Engineer: The target is a helix-turn-helix domain-containing protein from Ligilactobacillus ruminis: MLNLNELKAERIRRGYSVEGLAQKMGHRKDWIYRRESGQATLGAYEFIEICQAMGCTEEETFSLFARLSHNWDKKGEDNLIHQ

The starting antibody Fv, with heavy (HC) and light (LC) chains each numbered sequentially, is: VH: QVQLQESGPGLVKPSETLSLTCTVSGGSINDIELYWGWIRQPPGKGLEWIGSIYYSGWADYNPSLKSRVTISVDTSKNQFSLKMNSMTAADTAVYYCARAKYIETPTAAGPGFRNIDYWGQGTLVTVSS VL: QSALTQPPSVSGAPGQRVAISCTGSSANILGGNPVHWYQQLPRTAPKLLIYGNSNRPSGVPDRFSGSQSGTSASLVITGLQPEDEADYFCQSWDNESYYAVFGTGTKVTVL

Co-folded model of the target and the binder:
Amino acid sequence: MLNLNELKAERIRRGYSVEGLAQKMGHRKDWIYRRESGQATLGAYEFIEICQAMGCTEEETFSLFARLSHNWDKKGEDNLIHQ
Amino acid sequence: QVQLQESGPGLVKPSETLSLTCTVSGGSINDIELYWGWIRQPPGKGLEWIGSIYYSGWADYNPSLKSRVTISVDTSKNQFSLKMNSMTAADTAVYYCARAKYIETPTAAGPGFRNIDYWGQGTLVTVSS
Amino acid sequence: QSALTQPPSVSGAPGQRVAISCTGSSANILGGNPVHWYQQLPRTAPKLLIYGNSNRPSGVPDRFSGSQSGTSASLVITGLQPEDEADYFCQSWDNESYYAVFGTGTKVTVL
Repeated sequence: MLNLNELKAERIRRGYSVEGLAQKMGHRKDWIYRRESGQATLGAYEFIEICQAMGCTEEETFSLFARLSHNWDKKGEDNLIHQ
Repeated sequence: QVQLQESGPGLVKPSETLSLTCTVSGGSINDIELYWGWIRQPPGKGLEWIGSIYYSGWADYNPSLKSRVTISVDTSKNQFSLKMNSMTAADTAVYYCARAKYIETPTAAGPGFRNIDYWGQGTLVTVSS
Repeated sequence: QSALTQPPSVSGAPGQRVAISCTGSSANILGGNPVHWYQQLPRTAPKLLIYGNSNRPSGVPDRFSGSQSGTSASLVITGLQPEDEADYFCQSWDNESYYAVFGTGTKVTVL
């Protein structure tokens, strides 16, 4: 189970609005919202597409995926060591 | 009502490490729209952003200070902290902890932005032998 | 790191209008990032005064207003009061390094 809050946090960190990012990707305004909230499935292709739209490098994309997947392995621990 | 309070030593010797803690009350540090920052102000001078941290531990730093600054968070204590190595007289300043809140713009063309809506009272740190 | 440029001081008599400029670069105000303003009364922490170029938080009098045009932002105080004597800082965001950039600060003196 991916930690979708880390996806929302990175979008906010990079300064993208929900509607602005969805429109940049050619999607309806609720497209990002539904994937950040878990109302729609976030697949690997959609995750990469979002990262590309946010201007993430390949290294940044892998780092963000690690953030999304890390909390799945550590129940009750939400803090990640940041480097 | 949210309040931020700095704690730590007011006097640091040259070359030693500053360690400050900010305690957050009246609200939770665990909020995905909030960033927790450190700012300093040398006496009679302007404000300088040191860095910020998201509650999961992701931090960003002022590039000019990044090599000697570490910001950390302890969600169980509702606290975040600053360590700054290799202190010199030039680092004498009032140090503030702060909350930065993300604000979504109403238009697709406008970026979201962050403003600092709560500041601690500040703590003077003097670097002197 | 570049700071946003403000005049070092402005002054006015009670009831007058004063304006404070804040000039940035392509990495901040020119890049479309909004400007925020902080009031710092003597020996106190800064307090948010204006955010998102022109919005007033609750409790801030309407004699304070903000605007942005081109490479500059402006804070205007109308009906200047003795309690408005303070330092005023603008602030924007650097999108390349993800940190806050502050203005150099302006001391407002009430004559």

Analyst: Every structure here, and every gain, loss or tie, is computed rather than measured.

Engineer: Should I expect Y to F at HC position 102, with G to Y at HC position 110, to boost binding?

Analyst: No, expect no real change. Both swaps lie in CDR-H3, one removing a hydroxyl and the other adding a ring. Neither design settles reliably on the target, so contacts can't explain the tie. The start remains the working design.

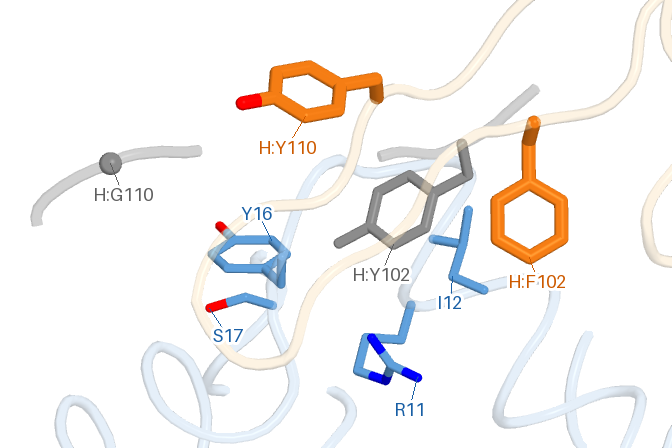
Y to F at HC 102 and G to Y at HC 110, with old side chains gray, new ones orange, and target R11, I12, Y16 and S17 blue. Here and below, any dashes link polar atoms that lie close in one sampled model; the description keeps to bonds found in a majority of the models.

Engineer: If we introduce E to Q at HC position 104, should the binder improve?

Analyst: No, expect a decline. This CDR-H3 swap keeps the size but removes the negative charge. That suggests the charge matters, though neither pose is certain enough to identify a partner.

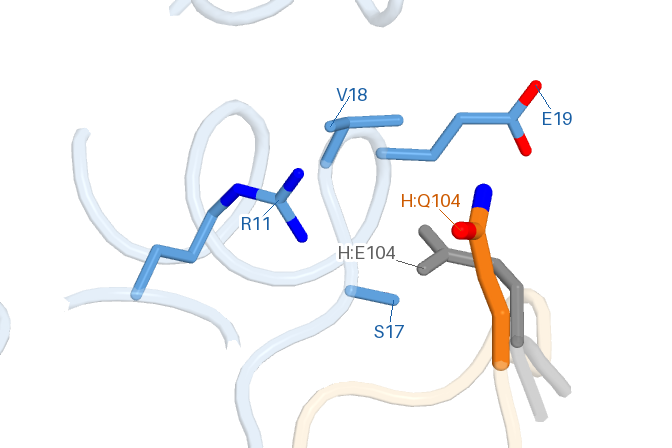
E to Q at HC 104, beside target R11, S17, V18 and E19.

Engineer: If the binder carries I to V at HC position 32, Y to F at HC position 102 and N to R at LC position 95, does binding get stronger?

Analyst: Yes, it is predicted to strengthen, and a well-defined pose emerges. HC V32 in CDR-H1 rests against N5, K8 and A9 on a target helix, while HC F102 covers target I12 and G15. LC R95 in CDR-L3 makes no lasting contact. No swap can take sole credit, and all three enter the working design.

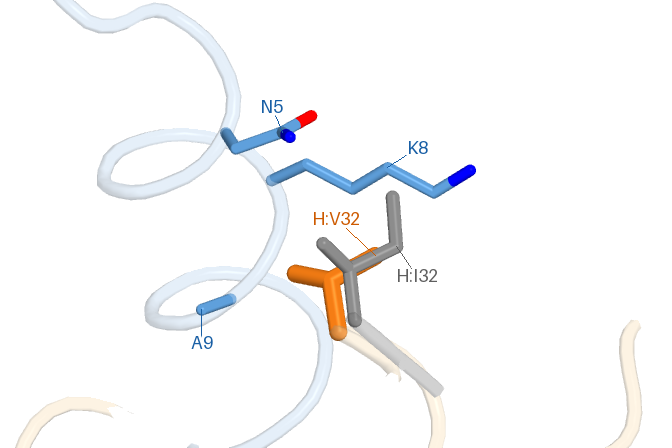
I to V at HC 32, beside target N5, K8 and A9.

Engineer: Would a variant with F to S at HC position 102 improve our hit?

Analyst: No, the prediction is a setback. The ring lies against target I12 and G15, and with serine the binder's placement becomes uncertain. A small polar side chain probably can't replace that nonpolar surface.

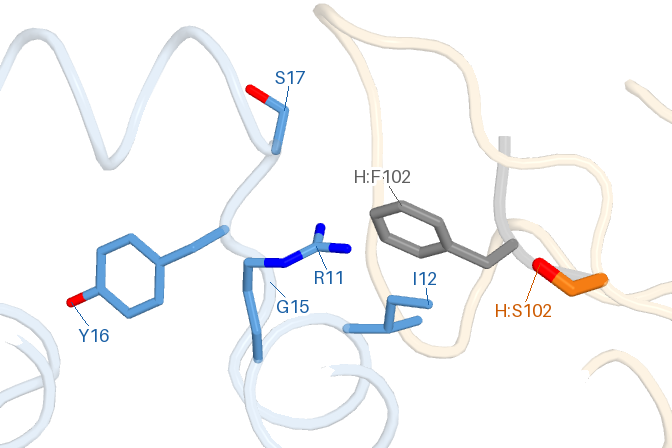
F to S at HC 102, near target I12, G15 and Y16.

Engineer: True or false: with P to F at HC position 111, the binder no longer binds as well as the working design.

Analyst: False; it is predicted to bind better. The CDR-H3 proline only grazes target G15, whereas phenylalanine lies against both G15 and Y16 in the target's loop. The binder shifts, and HC G110 gains a backbone-to-backbone hydrogen bond with target S17. Added packing and release from proline's rigidity may both help. We keep this swap.

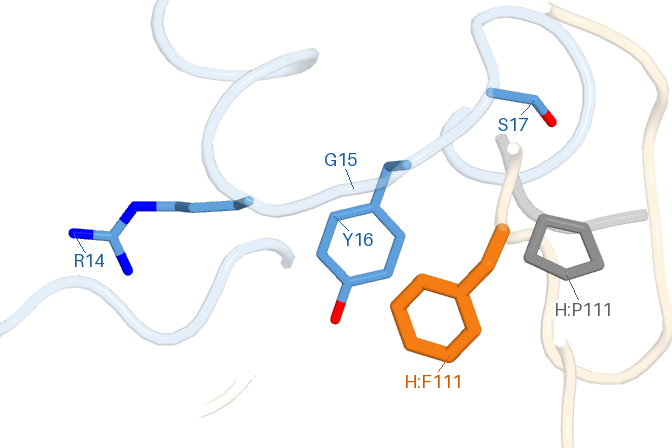
P to F at HC 111, beside target R14, G15, Y16 and S17.

Engineer: True or false: F to W at HC position 102, with F to S at HC position 111, strengthens binding.

Analyst: False; predicted binding is essentially unchanged. HC W102 retains target I12 and G15 and adds Y16, while HC S111 gives up Y16 and merely brushes G15 and S17. As the pose moves, HC E104 trades its contacts with target V18 for packing against S17. The larger ring may offset the lost one. We keep both phenylalanines.

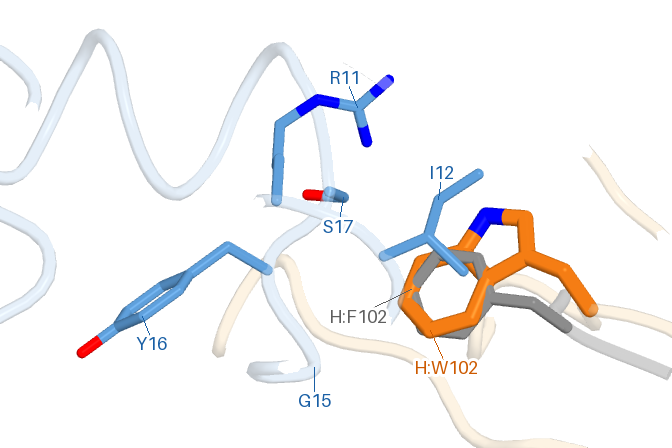
F to W at HC 102, near target I12, G15 and Y16.

Engineer: Should I expect F to V at HC position 102 to boost binding?

Analyst: No, expect a steep decline. Valine touches target I12 but no longer reaches G15. The binder repositions: HC Y54 meets target E6, but HC V32 leaves target K8 and A9, and HC E33 stops packing against K8. Hydrophobicity without reach seems insufficient.

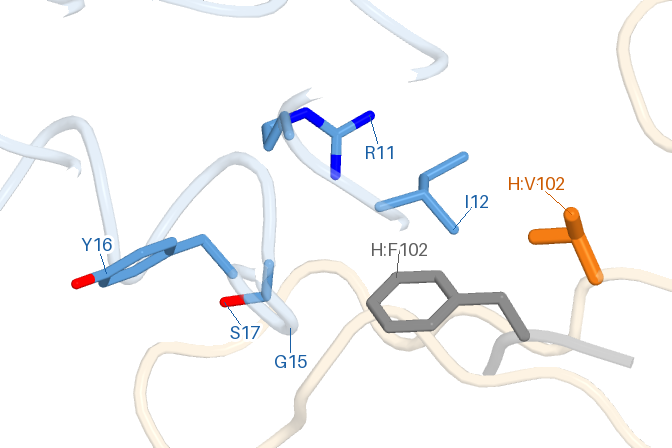
F to V at HC 102, near target I12, G15 and Y16.

Engineer: If we introduce E to W at HC position 104, should we expect improvement?

Analyst: No, expect a large loss. Glutamate forms a salt bridge with target R11, hydrogen-bonds to the backbone of target V18 and packs against that residue. Bulky, neutral tryptophan can't reproduce the carboxylate's interactions, and the variant has no dependable pose. Together with the glutamine result, this points to a need for negative charge.

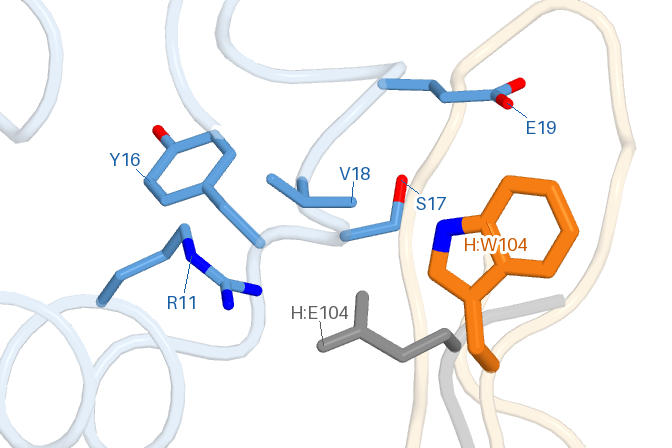
E to W at HC 104, laid onto the earlier design's pose beside target R11, S17 and V18.

Engineer: If the binder carries A to F at LC position 100, does binding get stronger?

Analyst: Yes, stronger binding is predicted. Neither side chain at this CDR-L3 position touches the target consistently. Elsewhere, HC Y55 gains packing with target N5 and HC F102 with target S17, while HC W58 loses target R67. The effect may be indirect, but the contacts don't settle why. LC F100 joins the working design.

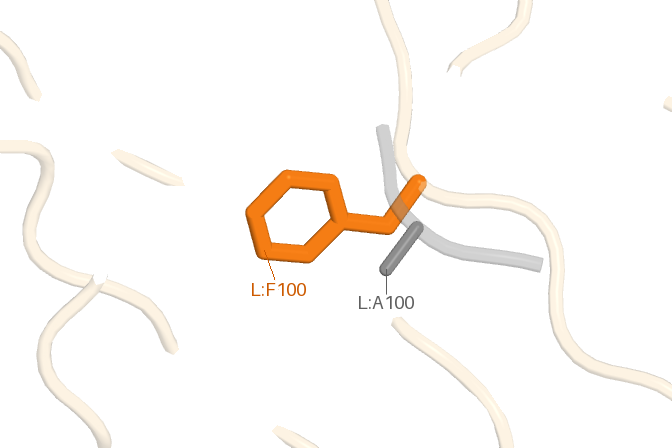
A to F at LC 100, with no target residue close enough to draw.

Engineer: Would moving to a variant with F to L at HC position 102 improve our hit?

Analyst: No, expect a major setback. Phenylalanine now spans target I12, G15, Y16 and S17, while leucine holds only I12 and G15. HC Y55 loses target N5 and HC E104 loses its packing against target V18, although HC W58 regains target R67. A flat ring probably covers this loop better than a branched chain, especially where glycine leaves the backbone exposed.

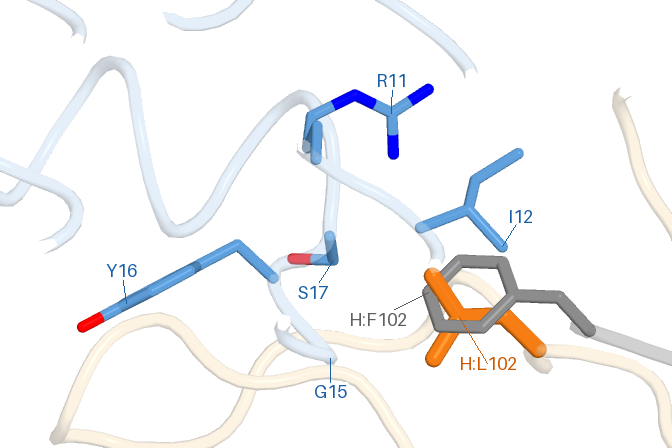
F to L at HC 102, near target I12, G15, Y16 and S17.

Engineer: True or false: with Y to I at LC position 98, the binder no longer binds as well as the working design.

Analyst: True, it is expected to bind less well. This CDR-L3 tyrosine lies against target R13 and R14 and hydrogen-bonds to R14. Isoleucine retains only R13, presumably because it is shorter and has no hydroxyl. New packing between HC Y54 and target A9 apparently doesn't compensate.

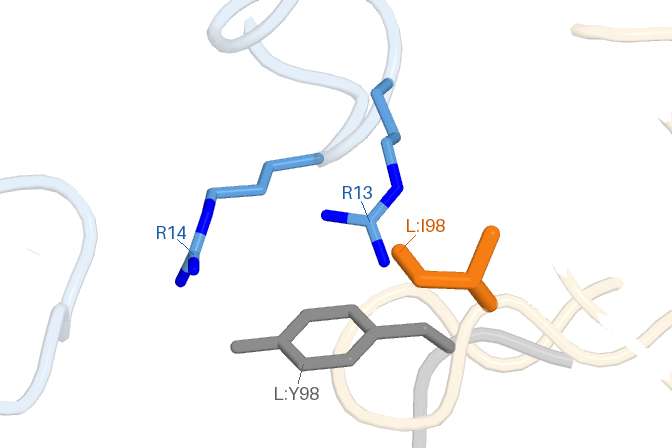
Y to I at LC 98, beside target R13 and R14.

Engineer: True or false: W to N at HC position 58, with R to H at HC position 114, strengthens binding.

Analyst: True, predicted binding improves. In CDR-H2, HC W58 leans on target R13, whereas asparagine only skims target E6 and R67. In CDR-H3, HC R114 hydrogen-bonds to the backbone of target I12 and R13; histidine keeps the I12 bond and also packs there. HC Y54 gains a hydrogen bond to target R13, and HC Y55 settles against target E6 and A9. Removing tryptophan may make room for those tyrosines, but the swaps can't be judged separately. Both go forward.

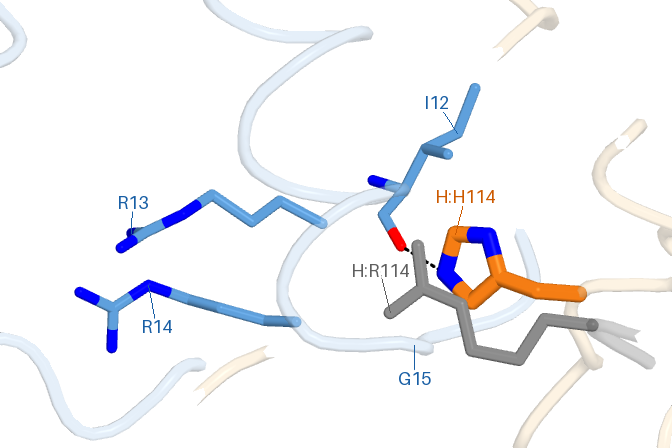
R to H at HC 114, beside target I12, R13, R14 and G15.

Engineer: Should I expect Y to W at HC position 35, with D to Y at HC position 60, to boost binding?

Analyst: No, expect a sharp drop. Either ring at HC 35, in CDR-H1, contacts target R13. At HC 60, in CDR-H2, a salt bridge to that arginine gives way to packing alone. HC Y54 also loses its hydrogen bond to R13, and HC Y55 leaves target N5 and E6. Lost charge pairing is a plausible cause, though crowding by tryptophan could contribute.

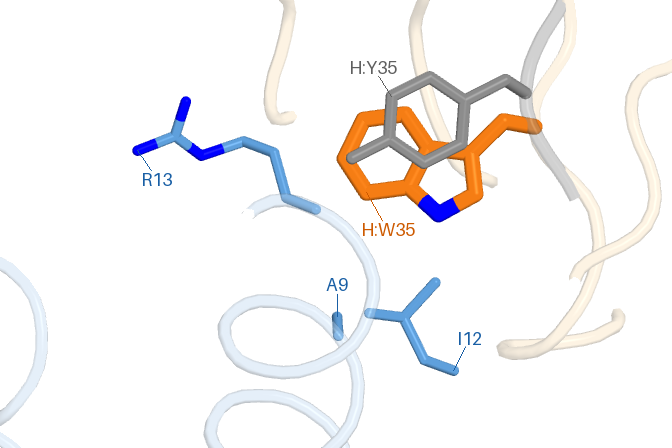
Y to W at HC 35, beside target A9, I12 and R13.

Engineer: If we introduce F to V at HC position 102 into the current working design, should it improve?

Analyst: No, expect a large decline again. Valine keeps target I12 but loses G15 and Y16, and the hydrogen bond from HC Y54 to target R13 disappears. The preference for a ring seems to survive the changes elsewhere.

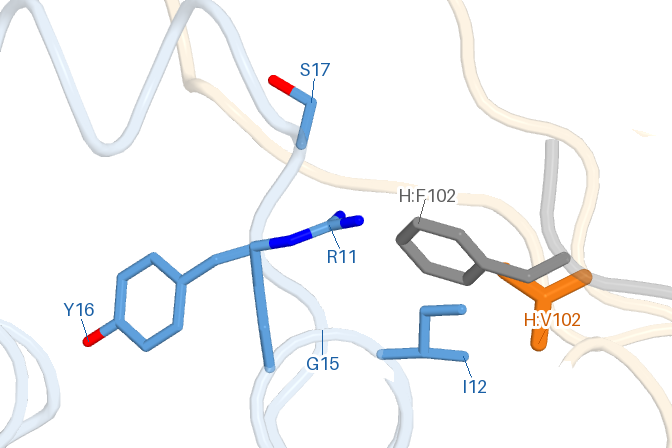
F to V at HC 102, with target R11, I12, G15, Y16 and S17.

Engineer: If the binder carries N to I at HC position 58 and F to P at HC position 111, does binding get stronger?

Analyst: No, it is predicted to weaken. HC I58 packs against target R13 and R67, where asparagine makes only glancing contact with E6 and R67. HC P111 loses target Y16 and scarcely meets G15. In the shifted pose, LC W93 gains target G15, but HC Y54 loses its bond to target R13, and HC Y55 and S56 lose target E6. This fits the earlier preference for HC F111, though either swap could contribute. Neither is kept.

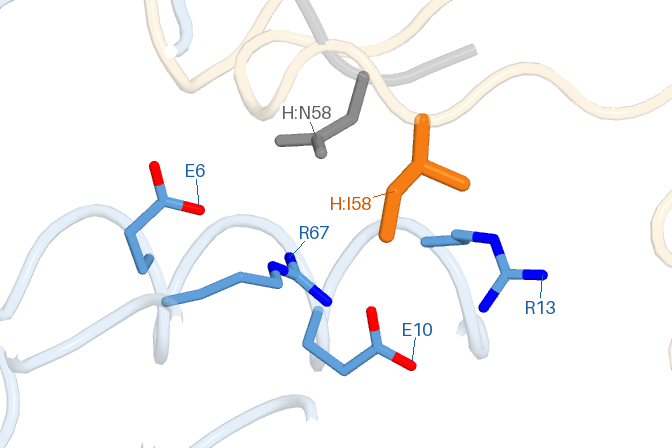
N to I at HC 58, near target E6, E10, R13 and R67.

Engineer: Which design comes out best overall?

Analyst: The one carrying HC V32, N58, F102, F111 and H114, with LC R95 and F100. It is predicted to bind far better than the start, through a confidently modelled interface: VH: QVQLQESGPGLVKPSETLSLTCTVSGGSINDVELYWGWIRQPPGKGLEWIGSIYYSGNADYNPSLKSRVTISVDTSKNQFSLKMNSMTAADTAVYYCARAKFIETPTAAGFGFHNIDYWGQGTLVTVSS VL: QSALTQPPSVSGAPGQRVAISCTGSSANILGGNPVHWYQQLPRTAPKLLIYGNSNRPSGVPDRFSGSQSGTSASLVITGLQPEDEADYFCQSWDRESYYFVFGTGTKVTVL

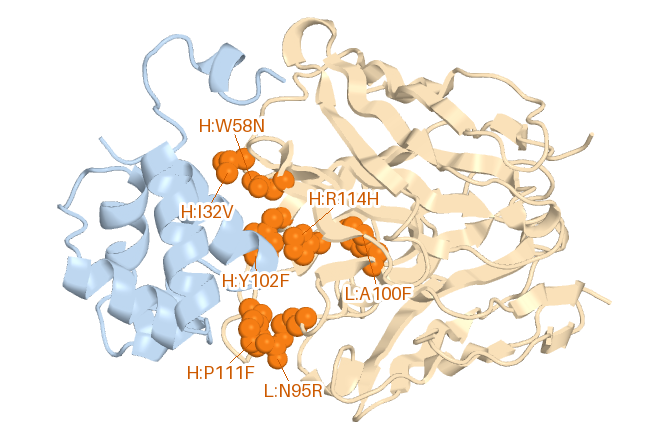
The final complex, with the target pale blue, the binder pale orange and side chains that differ from the start as orange spheres.

Engineer: What does this target want from a binder?

Analyst: The predictions favor aromatic cover over target I12, G15 and Y16, supplied by HC F102 and F111. Alongside them, HC G110 and G112 pair with the backbone of target S17 and G15, and HC H114 holds target I12.

They also favor acids facing the target's basic helix: HC E104 with R11, HC D60 with R13 and HC E33 with K8, the first being best supported. HC Y35, HC Y54 and LC Y98 surround target R13, with LC Y98 also reaching R14. HC V32, Y55 and S56 supply packing and hydrogen bonds near the start of that helix.

The predictions argue against small or aliphatic residues at HC 102, losing the charge at HC 104, proline at HC 111, isoleucine at LC 98, and the combination of HC W35 and Y60.